M37, a methionine on a helix of the target, was the site's most distinctive residue, lying among several hydrophobic side chains of the starting antibody Fv. The target was a bacterial ubiquitin-like domain-containing protein. The same helix carried an arginine and a lysine, and a neighbouring strand offered its backbone for hydrogen bonding.

Target sequence: MGKVRVTIMDTTGSKSQEASLPDDAPVRRIVAKLVQMMSLPTTGPDGQPMSYKFHHKASGTQLTDEQTLADANVQDGDVLRLQPEITAGRAIG

Starting design: VH: QVQLVQSGAEVKKPGASVKVSCKASGYTFTNYLMNWVRQAPRQGLEWMGMINPSSGNTRYAQKFKDRVTMTRDTSTSTVYMELSSLRSEDTAVYYCARDALDIENPAMEYWGQGTLVTVSS VL: DIVMTQTPLSLSVTPGQPASISCRSSESLVDDDGYTLLYWYLHKPGQPPQLLIYLVSNRFSGVPDRFSGSGSGTDFTLKISRVEAEDVGVYYCMQNLQDPYTFGGGTKVEIK

The predicted pose of the binder on its target:
Amino acid sequence: MGKVRVTIMDTTGSKSQEASLPDDAPVRRIVAKLVQMMSLPTTGPDGQPMSYKFHHKASGTQLTDEQTLADANVQDGDVLRLQPEITAGRAIG
Amino acid sequence: QVQLVQSGAEVKKPGASVKVSCKASGYTFTNYLMNWVRQAPRQGLEWMGMINPSSGNTRYAQKFKDRVTMTRDTSTSTVYMELSSLRSEDTAVYYCARDALDIENPAMEYWGQGTLVTVSS
Amino acid sequence: DIVMTQTPLSLSVTPGQPASISCRSSESLVDDDGYTLLYWYLHKPGQPPQLLIYLVSNRFSGVPDRFSGSGSGTDFTLKISRVEAEDVGVYYCMQNLQDPYTFGGGTKVEIK
Repeated sequence: MGKVRVTIMDTTGSKSQEASLPDDAPVRRIVAKLVQMMSLPTTGPDGQPMSYKFHHKASGTQLTDEQTLADANVQDGDVLRLQPEITAGRAIG
Repeated sequence: QVQLVQSGAEVKKPGASVKVSCKASGYTFTNYLMNWVRQAPRQGLEWMGMINPSSGNTRYAQKFKDRVTMTRDTSTSTVYMELSSLRSEDTAVYYCARDALDIENPAMEYWGQGTLVTVSS
Repeated sequence: DIVMTQTPLSLSVTPGQPASISCRSSESLVDDDGYTLLYWYLHKPGQPPQLLIYLVSNRFSGVPDRFSGSGSGTDFTLKISRVEAEDVGVYYCMQNLQDPYTFGGGTKVEIK
């Protein structure tokens, strides 16, 4: 089981933090743990549930919840941006 | 070498506030999370909450959320814990404890020396 | 809140003899990926708490191999194969599966 050292960046690009992440865990698990550990908000300004997705800067892609970092070829030194997202199907209400 | 050096002991009256500092050195301050844990006399350890020094975001134990504020100053690599509306049961040793952002091994592995806060009439 | 219950509350041990400390959680400590988020700390007199065991059974760096952890689900054990004078202190189990992080009540280990 390997780990990858990455830079976690907020949506604005103004704050970043290094993290050690497993390369064989689902992205959903990694994001859930980071939200807890980094104390990220889980509700939007209007009180609606909010989740996060990874955007992999090197490849320009948003990672899916079920893939692993190995699947996405995330390497040491890569940047992963945490993108907040209002729960699908409830946008603009 | 990782060091967490806390401010000195404090004596306070009920109803006052206390602000304890924890100065970090020997590592990149903004890459690690900081917990606060206390221990009252002849009691066990009690987690109060944590701060992410990079963002300033906090999580507080529900018991303390209305009375605790955690902040940081990245220019001095220092975190602060302020506890207001002190009561005698807040008499305790207060510890800061560093936690790596490692989702496989999130553990409070380095602790400050502790700060005794005594609340008495 | 997850309640962590330790037994015994104290142990008085002859040097060189084994010691065993039990920790029981009110809920399973297994996360969605099968990791068990259970830790052991030692609080020696005059020192801050120190990490001994992470994730049930892994010794932290510098921890002697006479310390071992085991267990699953809700039942966990810390064993010291041969207690030495430097092992005196209060031992705590801890969980960080959910907020608030909670500690057991502690087990004081003394030398007879």

Every structure and every effect on binding described here was computed, not measured. Numbering is sequential along each chain. Binder residues are marked VH or VL, and unmarked residues belong to the target. Each candidate was compared with the template, the best design up to that point.

The first candidate changed P to D at position 106 of VH, and predicted binding was greatly diminished. This CDR-H3 proline had rested against M37. The variant could not be placed reliably on the target, so its contacts were unknown. A charge probably suited this nonpolar spot poorly, and the loop may also have needed proline's rigidity.

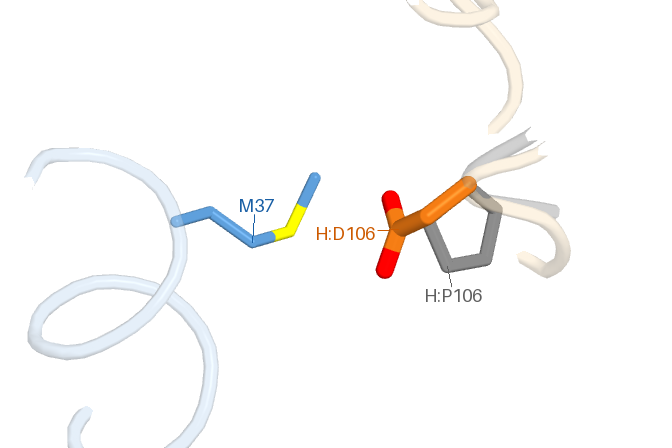
P to D at VH position 106, laid onto the template's pose near M37, with the old side chain gray, the new one orange and target residues blue. Only one of the repeated predictions is pictured each time, with dashes for its possible hydrogen bonds; the text counts only contacts that most of the models share.

With D to L at position 33 of VL, the modelled interaction was greatly strengthened. The CDR-L1 aspartate had formed a salt bridge with R29, whereas leucine lay against both R29 and K33. Arginine and lysine have long hydrocarbon stems, which plausibly made a good surface for leucine. Elsewhere, hydrogen bonds to R29, Q36 and S39 appeared, while CDR-H3 lost some packing. This candidate became the template.

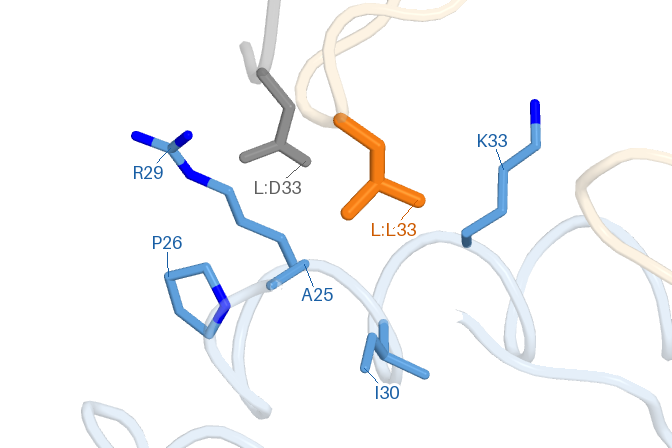
D to L at VL position 33, with target R29, I30 and K33.

N to V at position 57 of VH was predicted to reduce affinity. In CDR-H2, the asparagine had touched S39 and hydrogen-bonded to its backbone. Valine kept the touch but had no polar group for the bond, a likely source of the loss.

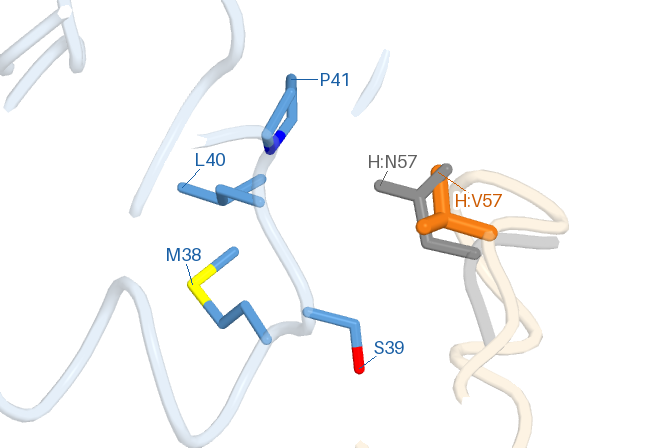
N to V at VH position 57, beside target M38 through P41.

For E to G at position 104 of VH, the computed verdict was improved binding. The CDR-H3 glutamate had only leaned on K3 in the template. With glycine, the backbone hydrogen-bonded to K3, as did VH I103 and VH N105, while VH D102 traded its K3 salt bridge for a bond to the S20 backbone. Removing glutamate may have let the loop settle better. The mutation was carried forward.

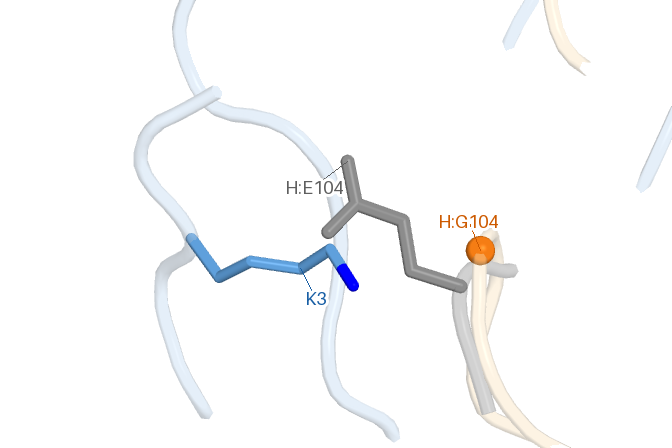
E to G at VH position 104, with target K3.

Next came L to S at position 97 of VL, which left predicted binding essentially unaffected. A backbone hydrogen bond from this CDR-L3 residue to Q36 disappeared, suggesting that it had contributed little. The template kept leucine.

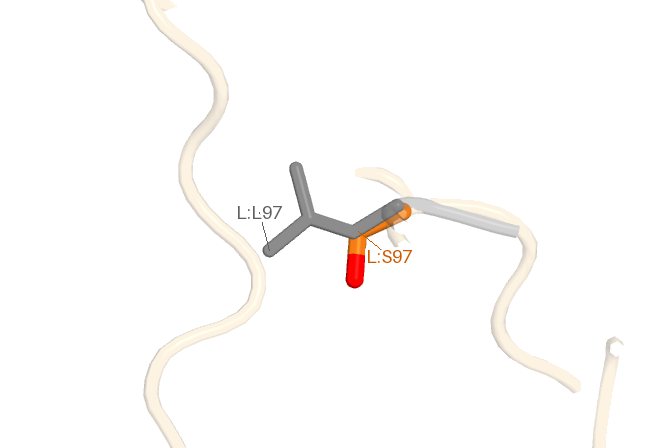
L to S at VL position 97, with no target residue near enough to draw.

In the candidate combining M to S at position 50 and S to W at position 54, both in VH, the modelled interaction was greatly weakened. VH M50 had grazed M37 and S39, and serine made no lasting contact. Tryptophan kept the contact with Q17 and reached D10 and K15, while VH R59 lost its hydrogen bond to S39. A cavity or crowding in CDR-H2 could have been responsible, but neither mutation was tested alone.

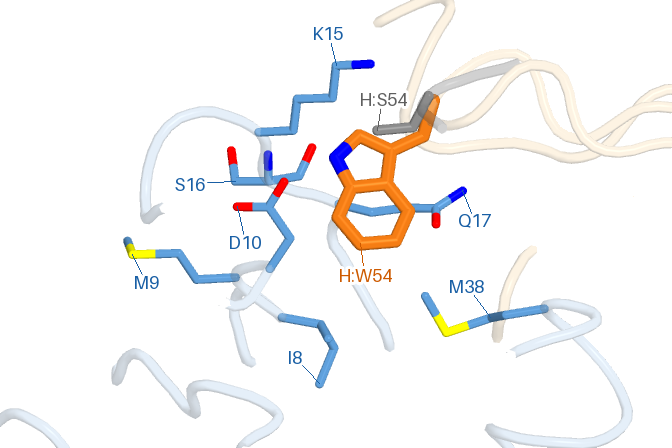
S to W at VH position 54, with target residues including D10, K15 and Q17.

Together, N to S at position 31 of VH and D to K at position 32 of VL lowered predicted affinity. The CDR-H1 asparagine had hydrogen-bonded to the E18 backbone, whereas the shorter serine only brushed Q17 and E18. VL position 32 kept its backbone bond to R29. The lost bond offered one explanation, and a new positive charge near the basic helix offered another.

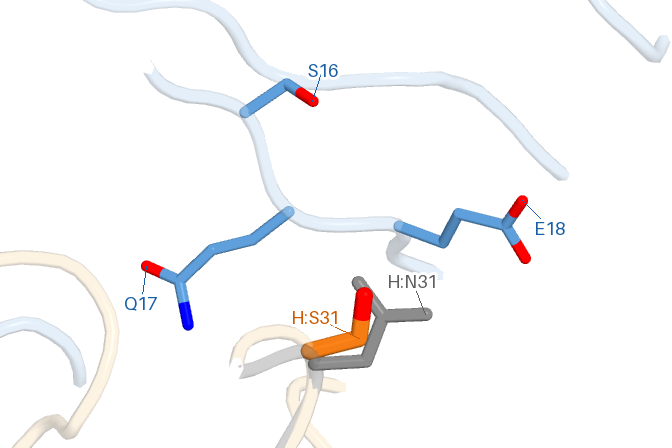
N to S at VH position 31, with target S16, Q17 and E18.

For N to P at position 105 of VH, computed binding worsened. The asparagine's hydrogen bond to K3 vanished, along with the one from the VH G104 backbone. Proline cannot donate a hydrogen bond and restricts the backbone, so it may have disturbed its neighbour too.

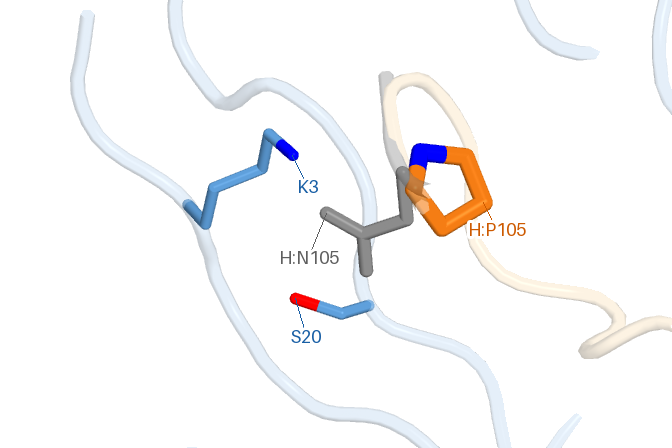
N to P at VH position 105, with target K3 and S20.

Another candidate changed D to I at position 102 of VH, and predicted binding fell sharply. Aspartate had hydrogen-bonded to the S20 backbone. Isoleucine lay against K3 and S20 without that bond, and VH N105 lost its bond to K3. Nonpolar contact was apparently a poor substitute at this polar spot.

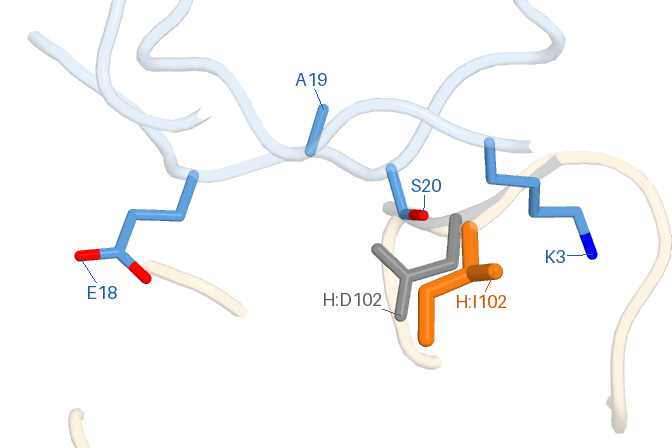
D to I at VH position 102, with target K3, E18, A19 and S20.

With N to P at position 57 and L to I at position 101, both in VH, the modelled interaction was roughly preserved. Proline, like valine before it, lost the bond to the S39 backbone. In CDR-H3, isoleucine kept leucine's contacts with Q17, A19 and M38, gave up L34 and M37, and bonded backbone to backbone with S20. A loss at one position may have offset a gain at the other. The template was unchanged.

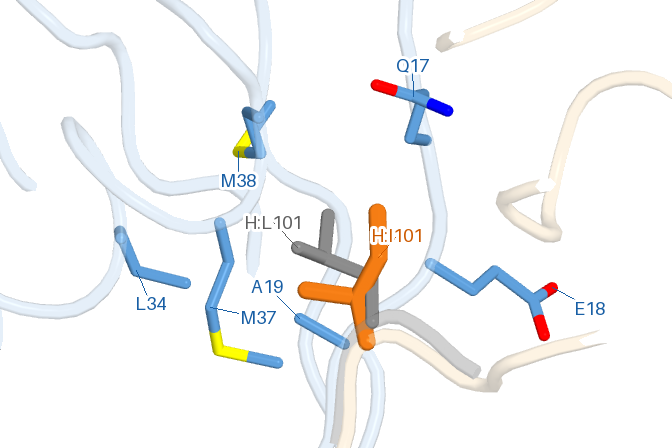
L to I at VH position 101, with target Q17, A19, L34, M37 and M38.

L to P at position 33 of VL was predicted to reduce affinity. Leucine had rested along R29 and K33, but proline only grazed M1 and R29. In CDR-H3, two hydrogen bonds to the target gave way to a salt bridge between VH D102 and K3. Proline's compact ring probably lacked the reach to cover the helix's side chains.

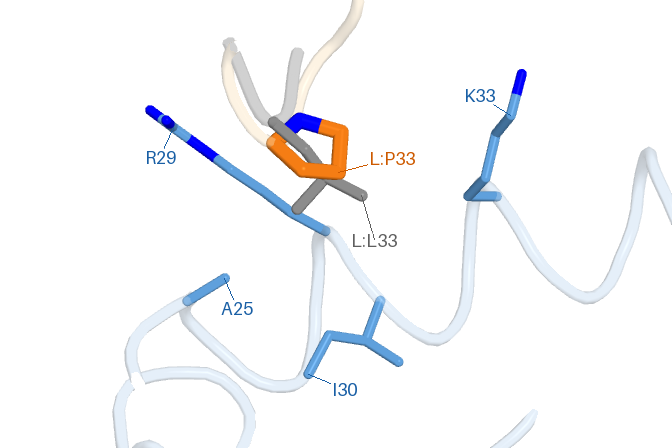
L to P at VL position 33, with target A25, R29, I30 and K33.

For D to S at position 99 and L to I at position 101, both in VH, computed binding improved. Neither residue at VH position 99 held a stable contact with the target. Isoleucine again met Q17, A19 and M38 and bonded to the S20 backbone. VH D102 exchanged its S20 bond for the K3 salt bridge, and VH I103 lost contact with K3 and L34. These shifts did not reveal which mutation mattered, and both entered the template.

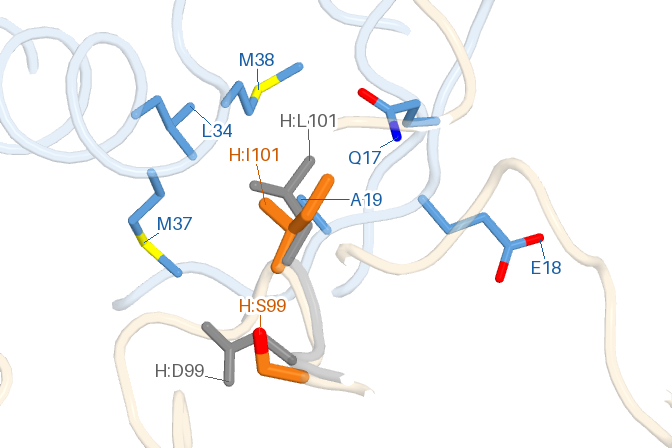
L to I at VH position 101 and D to S at VH position 99, with target Q17, A19, L34, M37 and M38.

The next candidate changed D to T at position 31 of VL, and predicted binding was diminished. The CDR-L1 aspartate had formed a salt bridge with K33, whereas uncharged threonine made no lasting contact. VL L33 also lost its contact with K33, so the bridge may have held the lysine against the leucine. A new bond from VH R59 to the M37 backbone apparently did not compensate.

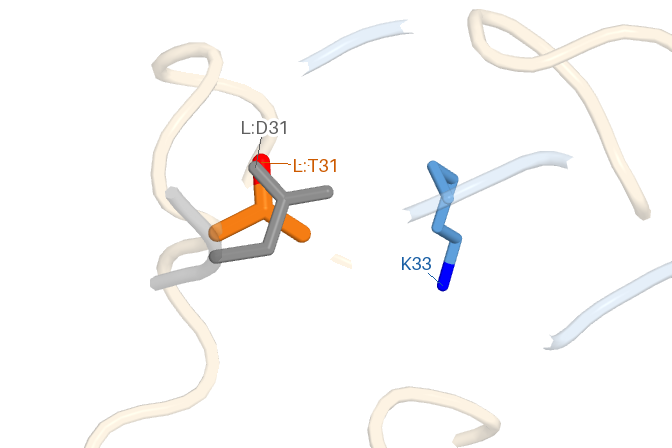
D to T at VL position 31, with target K33.

With Y to I at position 35 and Y to V at position 101, both in VL, the modelled interaction was weakened. In CDR-L1, isoleucine kept tyrosine's contact with M1, while in CDR-L3 valine lost a glancing touch on Q36. VH even gained contacts with M37 and K3, so the contacts did not explain the result. The template kept both tyrosines.

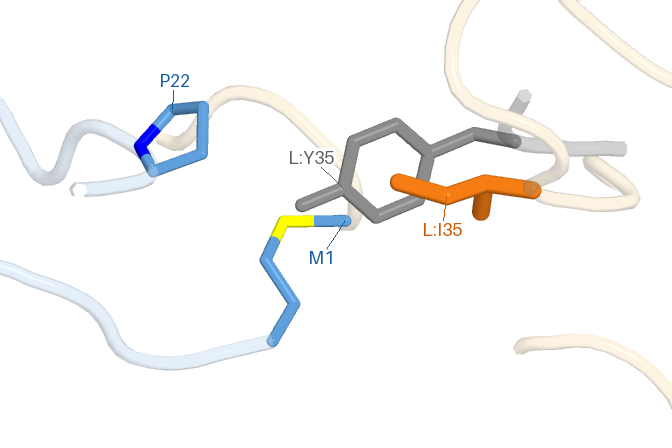
Y to I at VL position 35, with target M1 and P22.

G to K at position 104 of VH was predicted to be roughly neutral for affinity. Glycine by now only brushed K3. Lysine lay against K3 and hydrogen-bonded to the backbones of M1 and G2. Those gains may have been offset by the cost of ordering a flexible side chain beside a like charge. Glycine stayed.

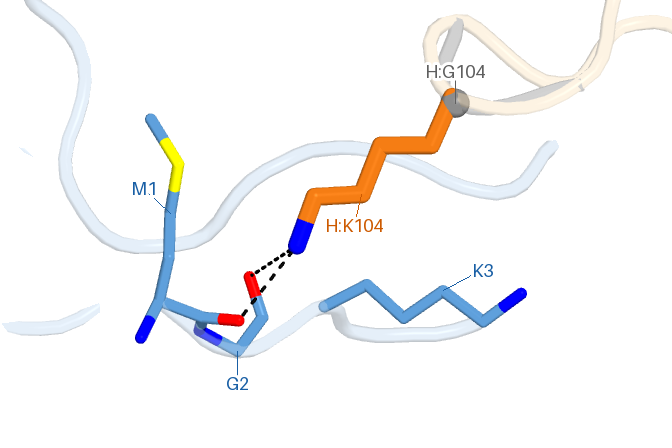
G to K at VH position 104, with target M1, G2 and K3.

The best design overall carried D to L at position 33 of VL and, in VH, D to S at position 99, L to I at position 101 and E to G at position 104. Its predicted binding was far better than that of the starting design, and its interface was modelled with confidence.

Final design: VH: QVQLVQSGAEVKKPGASVKVSCKASGYTFTNYLMNWVRQAPRQGLEWMGMINPSSGNTRYAQKFKDRVTMTRDTSTSTVYMELSSLRSEDTAVYYCARSAIDIGNPAMEYWGQGTLVTVSS VL: DIVMTQTPLSLSVTPGQPASISCRSSESLVDDLGYTLLYWYLHKPGQPPQLLIYLVSNRFSGVPDRFSGSGSGTDFTLKISRVEAEDVGVYYCMQNLQDPYTFGGGTKVEIK

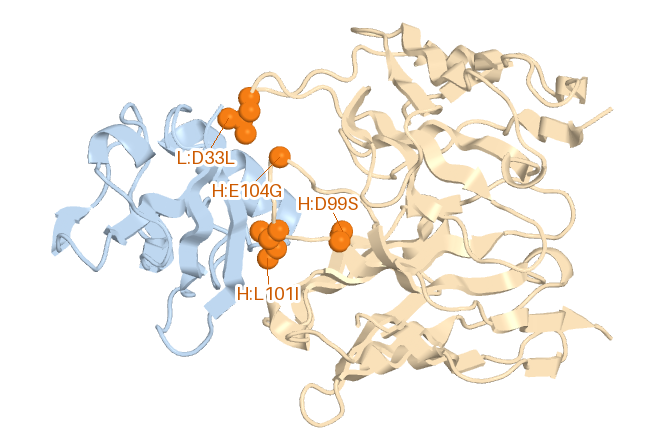
The whole final complex, with the target pale blue, the binder pale orange and the side chains that differ from the start as orange spheres.

The predictions favored a CDR-H3 that bridged the target's strand and helix. Aliphatic side chains at VH positions 101 and 103 covered A19, L21, P22, I30 and M38 while their backbones bonded to S20. Between them, VH position 102 preferred aspartate, facing K3 and S20, to a hydrophobe. VH position 104 did better with glycine than glutamate and tolerated lysine. Proline at VH position 105 was disfavored, as was aspartate in place of VH P106 near M37.

Along the helix, the models favored an acid at VL position 31 to pair with K33, but a leucine, rather than aspartate or proline, at VL position 33 to lie along R29 and K33. At the rim, asparagines that could bond to the target's backbone suited VH position 57 and possibly VH position 31. The paired mutations argued more tentatively against shrinking VH M50, adding bulk at VH position 54, placing lysine at VL position 32, or replacing the tyrosines at VL positions 35 and 101.